Client: A tryptophan sits on a strand at the site I want to bind, on a DUF5655 domain-containing protein from Micrococcales.

The target is: MDLAEYLAAHEDSRALFDELRRVILKLGPVTERASVSQVAFRDRRTFALAWAPGQYLGERAAPLVLSVVLPWRDADPRWKEIVGPRSGGFLHHLELHGTSEIDDQVKTWIAAAYAAARS

My starting nanobody is: EVKLVESGGGLVQPGGSLRLSCAASGGVSPYDVLGWYRQTPGKQRDLVADITILGLTRYGDSVKGRFTISRDNTKNTVYLQMNSLKPEDTAVYYCARIRYRRRDGIDSKTYYWGQGTQVTVSS

This is the structural model for those sequences.
């Protein structure tokens, strides 16, 4: 099952993806590329991904994960996993369970990742 | 469960090139970092290169500029292009899957290893 099929079959994941996509596409120029496993958002470089851990981890998986590249390792406890340092910064993974979790803090993180990709 | 299958090792002359590949299966996720480590007898495994799902890379100092890591997320496969090979690059090369975990603000890593593939650089 690829990501598009997964989102079609799981309304909670689809609702989260649609809201997240709406927020991301409002930032300015953003190219969206879907693959079997993820949707990537880029301007010059990929700065964010959306993916569904249910494709991999099975039951009790979060409906959707937002992954963003920030030039710092953020201390906020909401981050599920952080990978880095690597070239380009730190990859932060945020599990999302409801659209209310796409709040002003998340929007601020997304905007920071977008700004970093353009610099 | 998790399987890492390497290919592409072998014997090559100094200055030559090889391309290693590693297919990861059995529950791989974008949380995982994929990469390559190498080991000579009697020594620890050393980082060669690793790569995140977004393409953020890390290289060991001795391979920078000569080796290139890349990743095909649709196949869960990582590649190592090795150019300008030297006798000092002779080692067993291990595919690695690195799972980062964060609990109570503390980060930790778990490594999963392939069987290894021999690379020998000699005339």
């Amino acid at each position: 099952m690829d990501l598009a099929e997964y989102l079609a079959a799981h309304e909670d994941s689809r609702a989260l993806f649609d809201e997240l996509r709406r927020v991301i596409l409002k930032l300015g120029p953003v190219t969206e590329r879907a693959s079997v496993s993820q949707v990537a958002f880029r301007d010059r470089r990929t700065f964010a991904l959306a993916w569904a851990p249910g494709q991999y981890l099975g039951e009790r998986a979060a409906p959707l994960v937002l992954s963003v590249v920030l030039p710092w390792r953020d201390a906020d406890p909401r981050w599920k996993e952080i990978v880095g340092p690597r070239s380009g910064g730190f990859l932060h993974h945020l599990e999302l369970h409801g659209t209310s979790e796409i709040d002003d803090q998340v929007k601020t993180w997304i905007a920071a990742a977008y700004a970093a990709a353009r610099s | 469960e998790v399987k890492l299958v390497e290919s592409g090792g072998g014997l090559v002359q100094p200055g030559g090139s090889l391309r290693l590949s590693c297919a990861a299966s059995g529950g791989v996720s974008p949380y995982d970092v994929l990469g390559w480590y190498r080991q000579t007898p009697g020594k620890q495994r050393d980082l060669v290169a690793d790569i995140t799902i977004l393409g953020l890379t890390r290289y060991g100092d001795s391979v920078k500029g000569r080796f290139t890591i890349s990743r095909d997320n649709t196949k869960n496969t990582v590649y190592l292009q090795m150019n300008s090979l030297k006798p000092e690059d002779t080692a067993v090369y291990y595919c690695a899957r690195i799972r980062y975990r964060r609990r109570d603000g503390i980060d930790s890593k778990t490594y999963y290893w392939g069987q290894g593939t021999q690379v020998t650089v000699s005339s």

Consultant: Every structure and effect we discuss is predicted, with no binding measurements behind it. Numbering runs sequentially along each chain and follows no antibody scheme.

Client: The binder's Tyr31, in CDR1, lies against that tryptophan, Trp51, and the target's Lys80, Glu81 and His93, and hydrogen bonds to its Glu95. How does tyrosine 31 to isoleucine look for binding?

Consultant: Unremarkable, with predicted binding about unchanged. Isoleucine keeps the target's Trp51, Glu81 and His93 but loses Lys80 and the hydrogen bond. The starting design remains the running best.

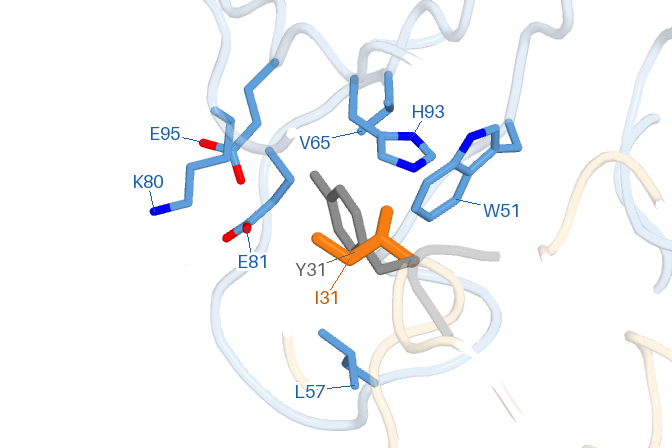
Tyrosine 31 to isoleucine, with the old side chain gray, the new one orange and target residues, including Trp51, His93 and Glu95, blue. Throughout, dashed lines are the polar contacts of just the one model drawn; the discussion ignores those that don't recur across predictions.

Client: I'd welcome your opinion on whether tyrosine 31 to leucine, among those same neighbours, pushes affinity up or down.

Consultant: Neither direction, the prediction suggests, so tyrosine stays. Leucine touches the same target residues as isoleucine. In this design, hydrophobic contact may be enough there.

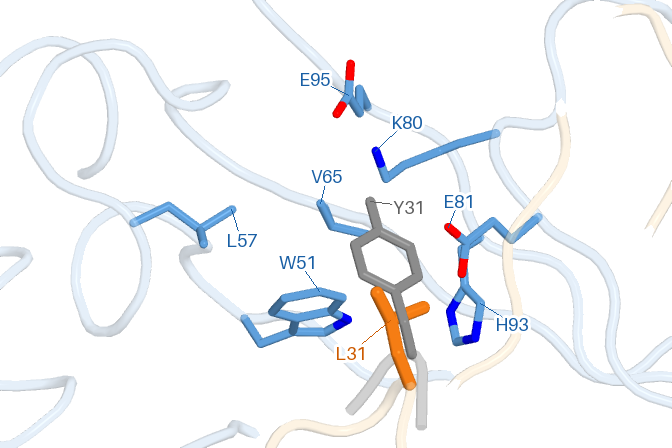
Tyrosine 31 to leucine, beside the target's Trp51, Glu81 and His93.

Client: Val28, in the binder's CDR1, only grazes the target's Tyr56. Is the valine 28 to isoleucine variant going to bind worse?

Consultant: No, about equally in the model, and it isn't kept. Isoleucine brushes the target's Leu57 instead, probably too lightly for an extra carbon to matter.

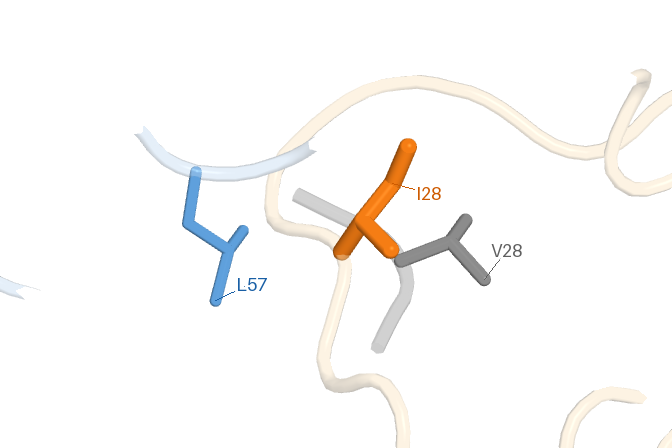
Valine 28 to isoleucine near the target's Leu57, with the old binder laid onto the new pose.

Client: Next door, the binder's Ser29 rests against the target's Tyr56. Any binding penalty from serine 29 to asparagine?

Consultant: None predicted, and no bonus either. Asparagine finds no lasting target contact, which suggests the serine's is dispensable. We stay with the starting design.

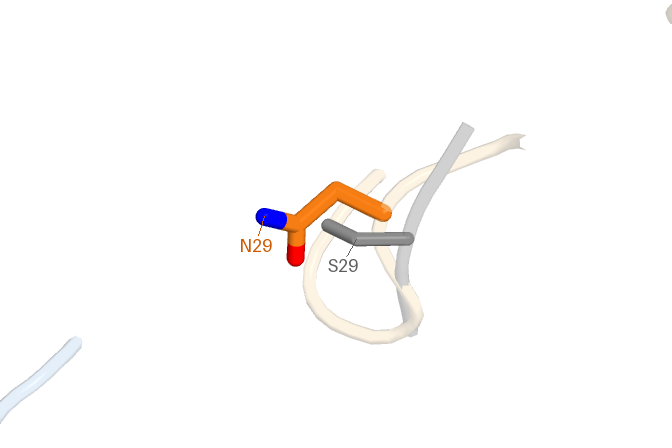
Serine 29 to asparagine, with the old binder laid onto the new pose and no target residue close enough to draw.

Client: In CDR2, the binder's Ile53 touches the target's Gln38 and Leu49. How does isoleucine 53 to phenylalanine look?

Consultant: Promising: predicted binding improves, and this becomes the running best. The ring lies against the target's Trp51 and Tyr56, while the binder's Leu54 gains contact with Trp51 and a backbone hydrogen bond to the target's Gln38. An aromatic side chain probably suits that aromatic patch.

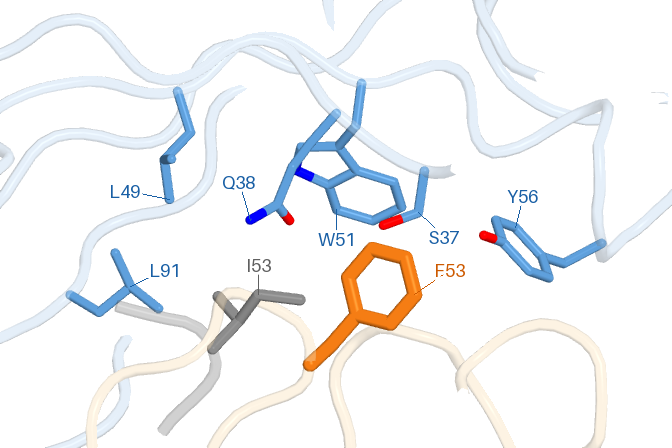
Isoleucine 53 to phenylalanine, among the target's Gln38, Leu49, Trp51 and Tyr56.

Client: This step pairs phenylalanine 53 to tyrosine, on that patch, with arginine 58 to glutamate. Arg58, in the binder's CDR2, sits against the target's likewise positive Arg86. Does affinity go up or down?

Consultant: Up, by prediction, and both changes carry forward. Tyrosine keeps the target's Trp51 and Tyr56. Glutamate touches its Arg86 and Ser87, hydrogen bonding to the serine's side chain and backbone. Relief of charge repulsion is plausible, but this step alone can't assign credit.

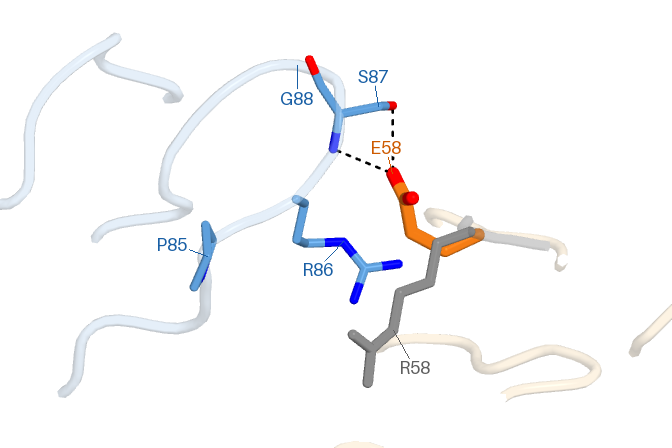
Arginine 58 to glutamate, beside the target's Arg86 and Ser87.

Client: Now take tyrosine 31 to isoleucine with tyrosine 53 to phenylalanine. The first tyrosine still bonds to the target's Glu95, and the second meets its Trp51 and Tyr56. Will this variant bind worse?

Consultant: Yes, worse in the model, so it is set aside. Phenylalanine keeps both aromatic partners, while isoleucine holds only the target's Trp51 and Glu81. I suspect the thinner contact at binder position 31, though the changes aren't separated here.

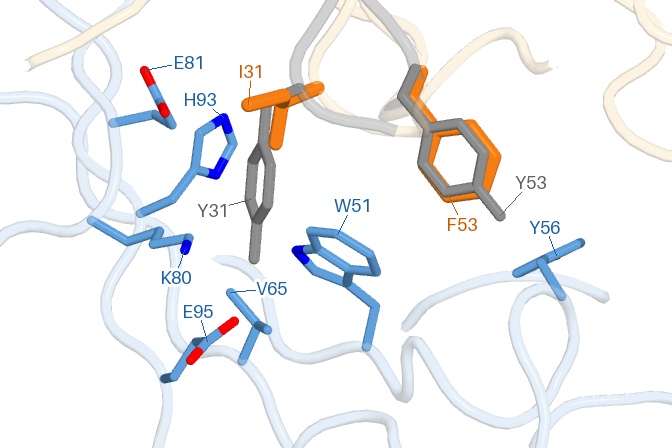
Tyrosine 31 to isoleucine and tyrosine 53 to phenylalanine, with the target's Trp51, Tyr56, Glu81 and Glu95.

Client: In CDR3, the binder's Arg102 hydrogen bonds to the backbone of the target's Asp76 and Trp79 and lies along Trp79 to Ile82. The binder's Asp107 forms a salt bridge with the target's Arg73. Any penalty from arginine 102 to histidine plus aspartate 107 to glutamate?

Consultant: Yes, a large predicted penalty, and neither is kept. Glutamate preserves the salt bridge, but histidine touches only the target's Glu81 and Ile82, without hydrogen bonds. It may be too short to reach those backbone carbonyls, though either change could contribute.

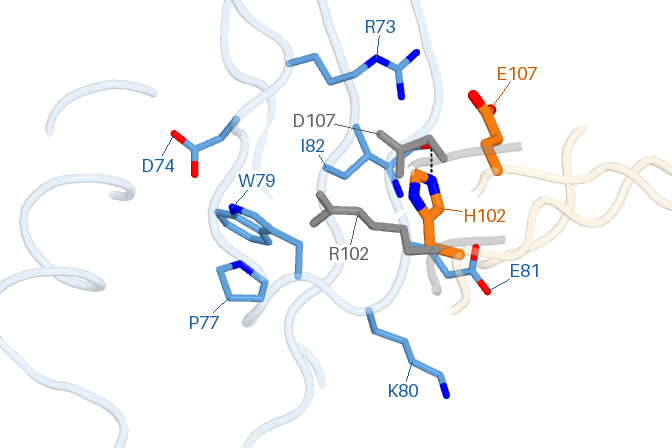
Arginine 102 to histidine and aspartate 107 to glutamate, with the target's Arg73, Trp79, Glu81 and Ile82.

Client: How does tyrosine 53 to phenylalanine look alongside glutamate 58 to asparagine? The tyrosine occupies the aromatic patch, and the glutamate bonds to the target's Ser87.

Consultant: Unremarkable, with computed binding about level, so the running best stands. The ring keeps its partners, while asparagine hardly reaches the target's Arg86 and Ser87. The changes could both be neutral, or they could cancel.

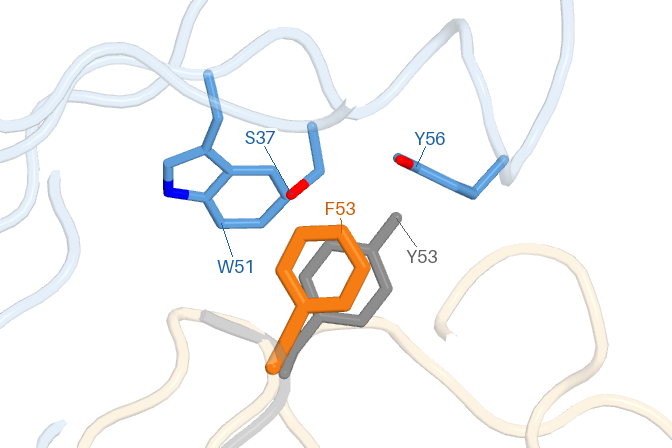
Tyrosine 53 to phenylalanine, near the target's Ser37, Trp51 and Tyr56.

Client: In the running best, Tyr31 contacts the target's Trp51, Lys80, Glu81, His93 and Glu95. Which way does tyrosine 31 to isoleucine alone push affinity now?

Consultant: Far down, as predicted, so tyrosine stays. The variant can't be placed reliably on the target, leaving no contacts to interpret. A change tolerated in the starting design apparently needn't be tolerated once CDR2 differs.

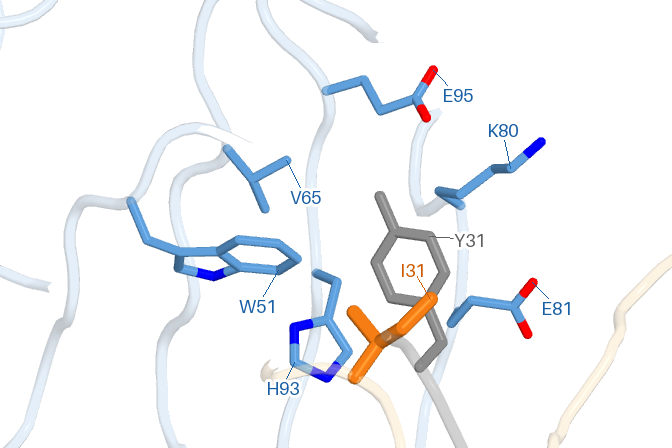
Tyrosine 31 to isoleucine, with the target's Trp51, Lys80, His93 and Glu95.

Client: Is the glutamate 58 to tyrosine variant going to bind worse? It replaces the side chain lying against the target's Arg86 and Ser87.

Consultant: Yes, far worse by prediction, and it is dropped. Tyrosine only skims those residues, and the hydrogen bonds to the serine disappear. A bulky neutral ring seems a poor substitute for a carboxylate beside this positively charged loop.

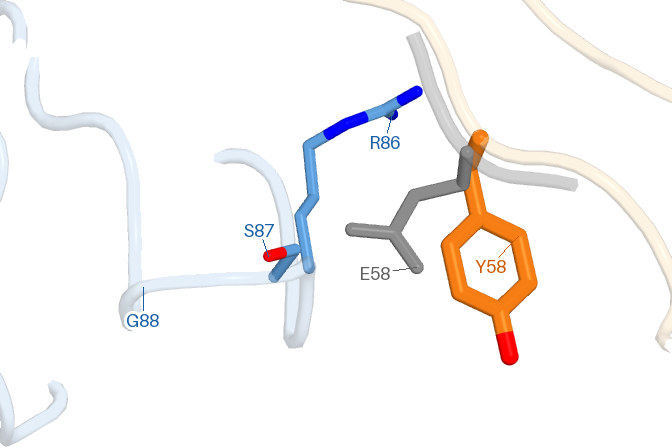
Glutamate 58 to tyrosine, beside the target's Arg86, Ser87 and Gly88.

Client: Any penalty from tyrosine 53 to phenylalanine by itself, where the ring meets the target's Trp51 and Tyr56?

Consultant: None; it's a predicted bonus, and the new running best. The ring's partners are the same, so they don't explain the gain, though the binder's framework Asn73 now touches the target's Tyr56. This design differs from the earlier Phe53 running best only by Glu58, so the glutamate earns its own credit too.

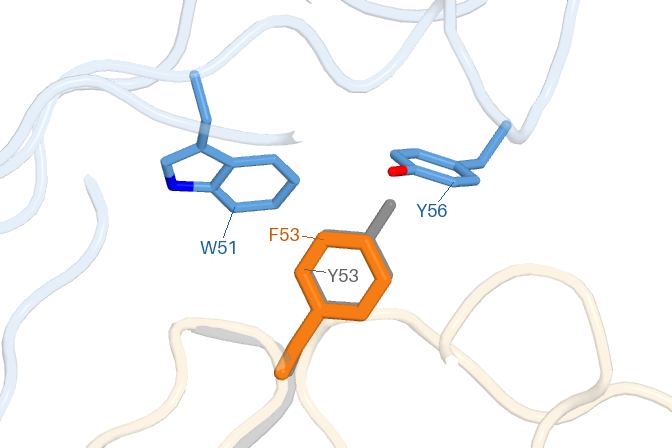
Tyrosine 53 to phenylalanine, against the target's Trp51 and Tyr56.

Client: Leu54, in the binder's CDR2, nestles against the target's Gln38, Leu49 and Trp51, with a backbone hydrogen bond to Gln38. How does leucine 54 to aspartate look?

Consultant: Poor; modelled binding deteriorates, so leucine stays. Aspartate hydrogen bonds to the target's Trp51 and Ser67 but loses Gln38. The new bonds probably don't repay the cost of stripping water from a charge in a largely hydrophobic spot.

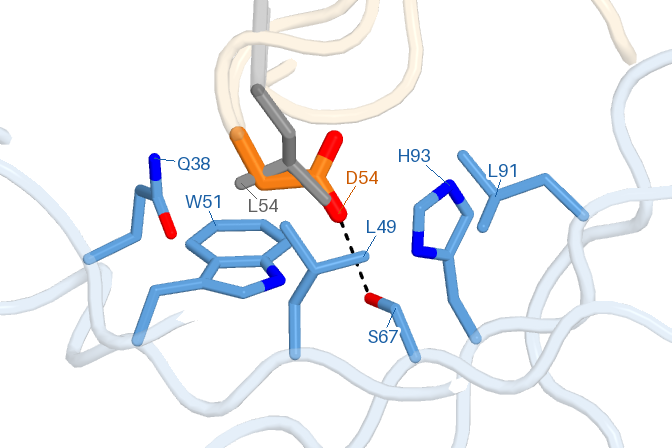
Leucine 54 to aspartate, among the target's Gln38, Leu49, Trp51 and Ser67.

Client: I'd like your view on tyrosine 31 to isoleucine with threonine 57 to glutamate. The tyrosine spans the target's Trp51 and Glu95, while the CDR2 threonine scarcely meets its Arg86. Up or down?

Consultant: Sharply down in the prediction, and neither carries forward. Isoleucine retains only the target's Glu81 and His93, and glutamate still hardly reaches Arg86. Losing the tyrosine is the likelier cause, although this step doesn't isolate it.

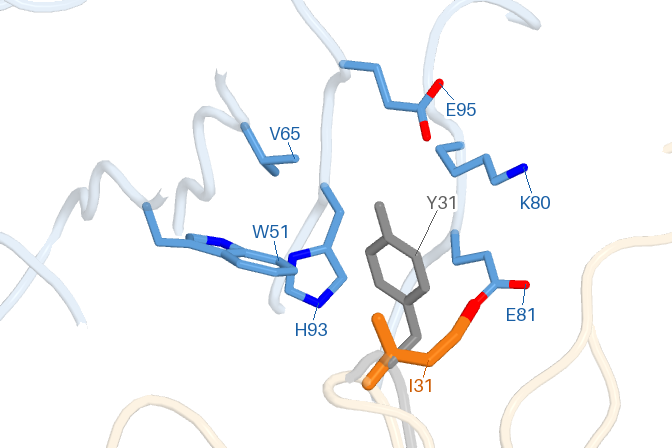
Tyrosine 31 to isoleucine, near the target's Trp51, Glu81, His93 and Glu95.

Client: With that tyrosine again starting against the target's Trp51, Lys80, Glu81 and His93, will tyrosine 31 to asparagine bind worse?

Consultant: Yes, it is expected to bind far worse, and the running best holds. Asparagine touches only the target's Glu81. A small polar group apparently replaces neither the ring's surface nor the hydroxyl's reach to the target's Glu95.

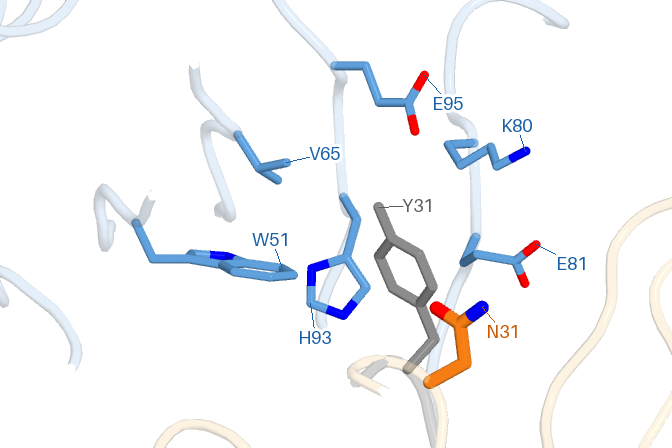
Tyrosine 31 to asparagine, with the target's Trp51, Glu81 and Glu95.

Client: The binder's Thr52, in CDR2, sits against the target's Arg86 and Leu91. Any penalty from threonine 52 to arginine?

Consultant: Yes, a heavy computed penalty, so threonine stays. Arginine adds contact with the target's Val83, but the binder's Leu56 loses its backbone hydrogen bond to the target's Arg86. A long positive side chain may crowd and repel that arginine.

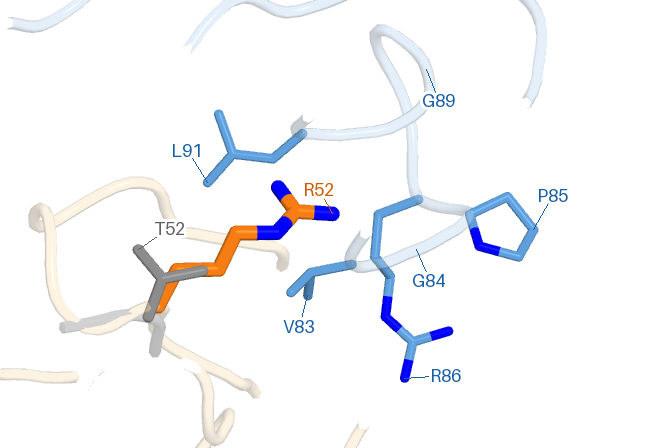
Threonine 52 to arginine, among the target's Val83, Arg86 and Leu91.

Client: Which design comes out best overall?

Consultant: The one carrying isoleucine 53 to phenylalanine and arginine 58 to glutamate, which is predicted to bind far better than the start, with a confidently modelled interface.

Its sequence is: EVKLVESGGGLVQPGGSLRLSCAASGGVSPYDVLGWYRQTPGKQRDLVADITFLGLTEYGDSVKGRFTISRDNTKNTVYLQMNSLKPEDTAVYYCARIRYRRRDGIDSKTYYWGQGTQVTVSS

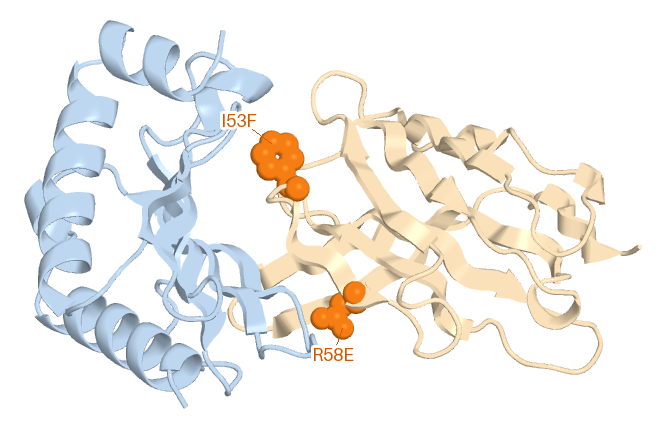
The whole final complex, with the target pale blue, the binder pale orange and the changed side chains, Phe53 and Glu58, as orange spheres.

Client: So what does this target want from a binder?

Consultant: Around the target's Trp51 and Tyr56, the predictions favor aromatic and hydrophobic side chains: phenylalanine at binder position 53, ahead of isoleucine or tyrosine, and leucine rather than aspartate at 54. They favor tyrosine at binder position 31, reaching the target's Glu95; the smaller residues tried there are tolerated only in the starting design.

Near the target's Arg86 and Ser87, they favor glutamate at binder position 58 and a compact threonine at 52, alongside the salt bridge from the binder's Asp50, which is never varied. Avoid arginine at 52 or 58, and tyrosine at 58. In CDR3, they favor keeping Arg102 and Asp107, tested only as a pair, with the arginine bonding to the target's backbone and the aspartate pairing with its Arg73.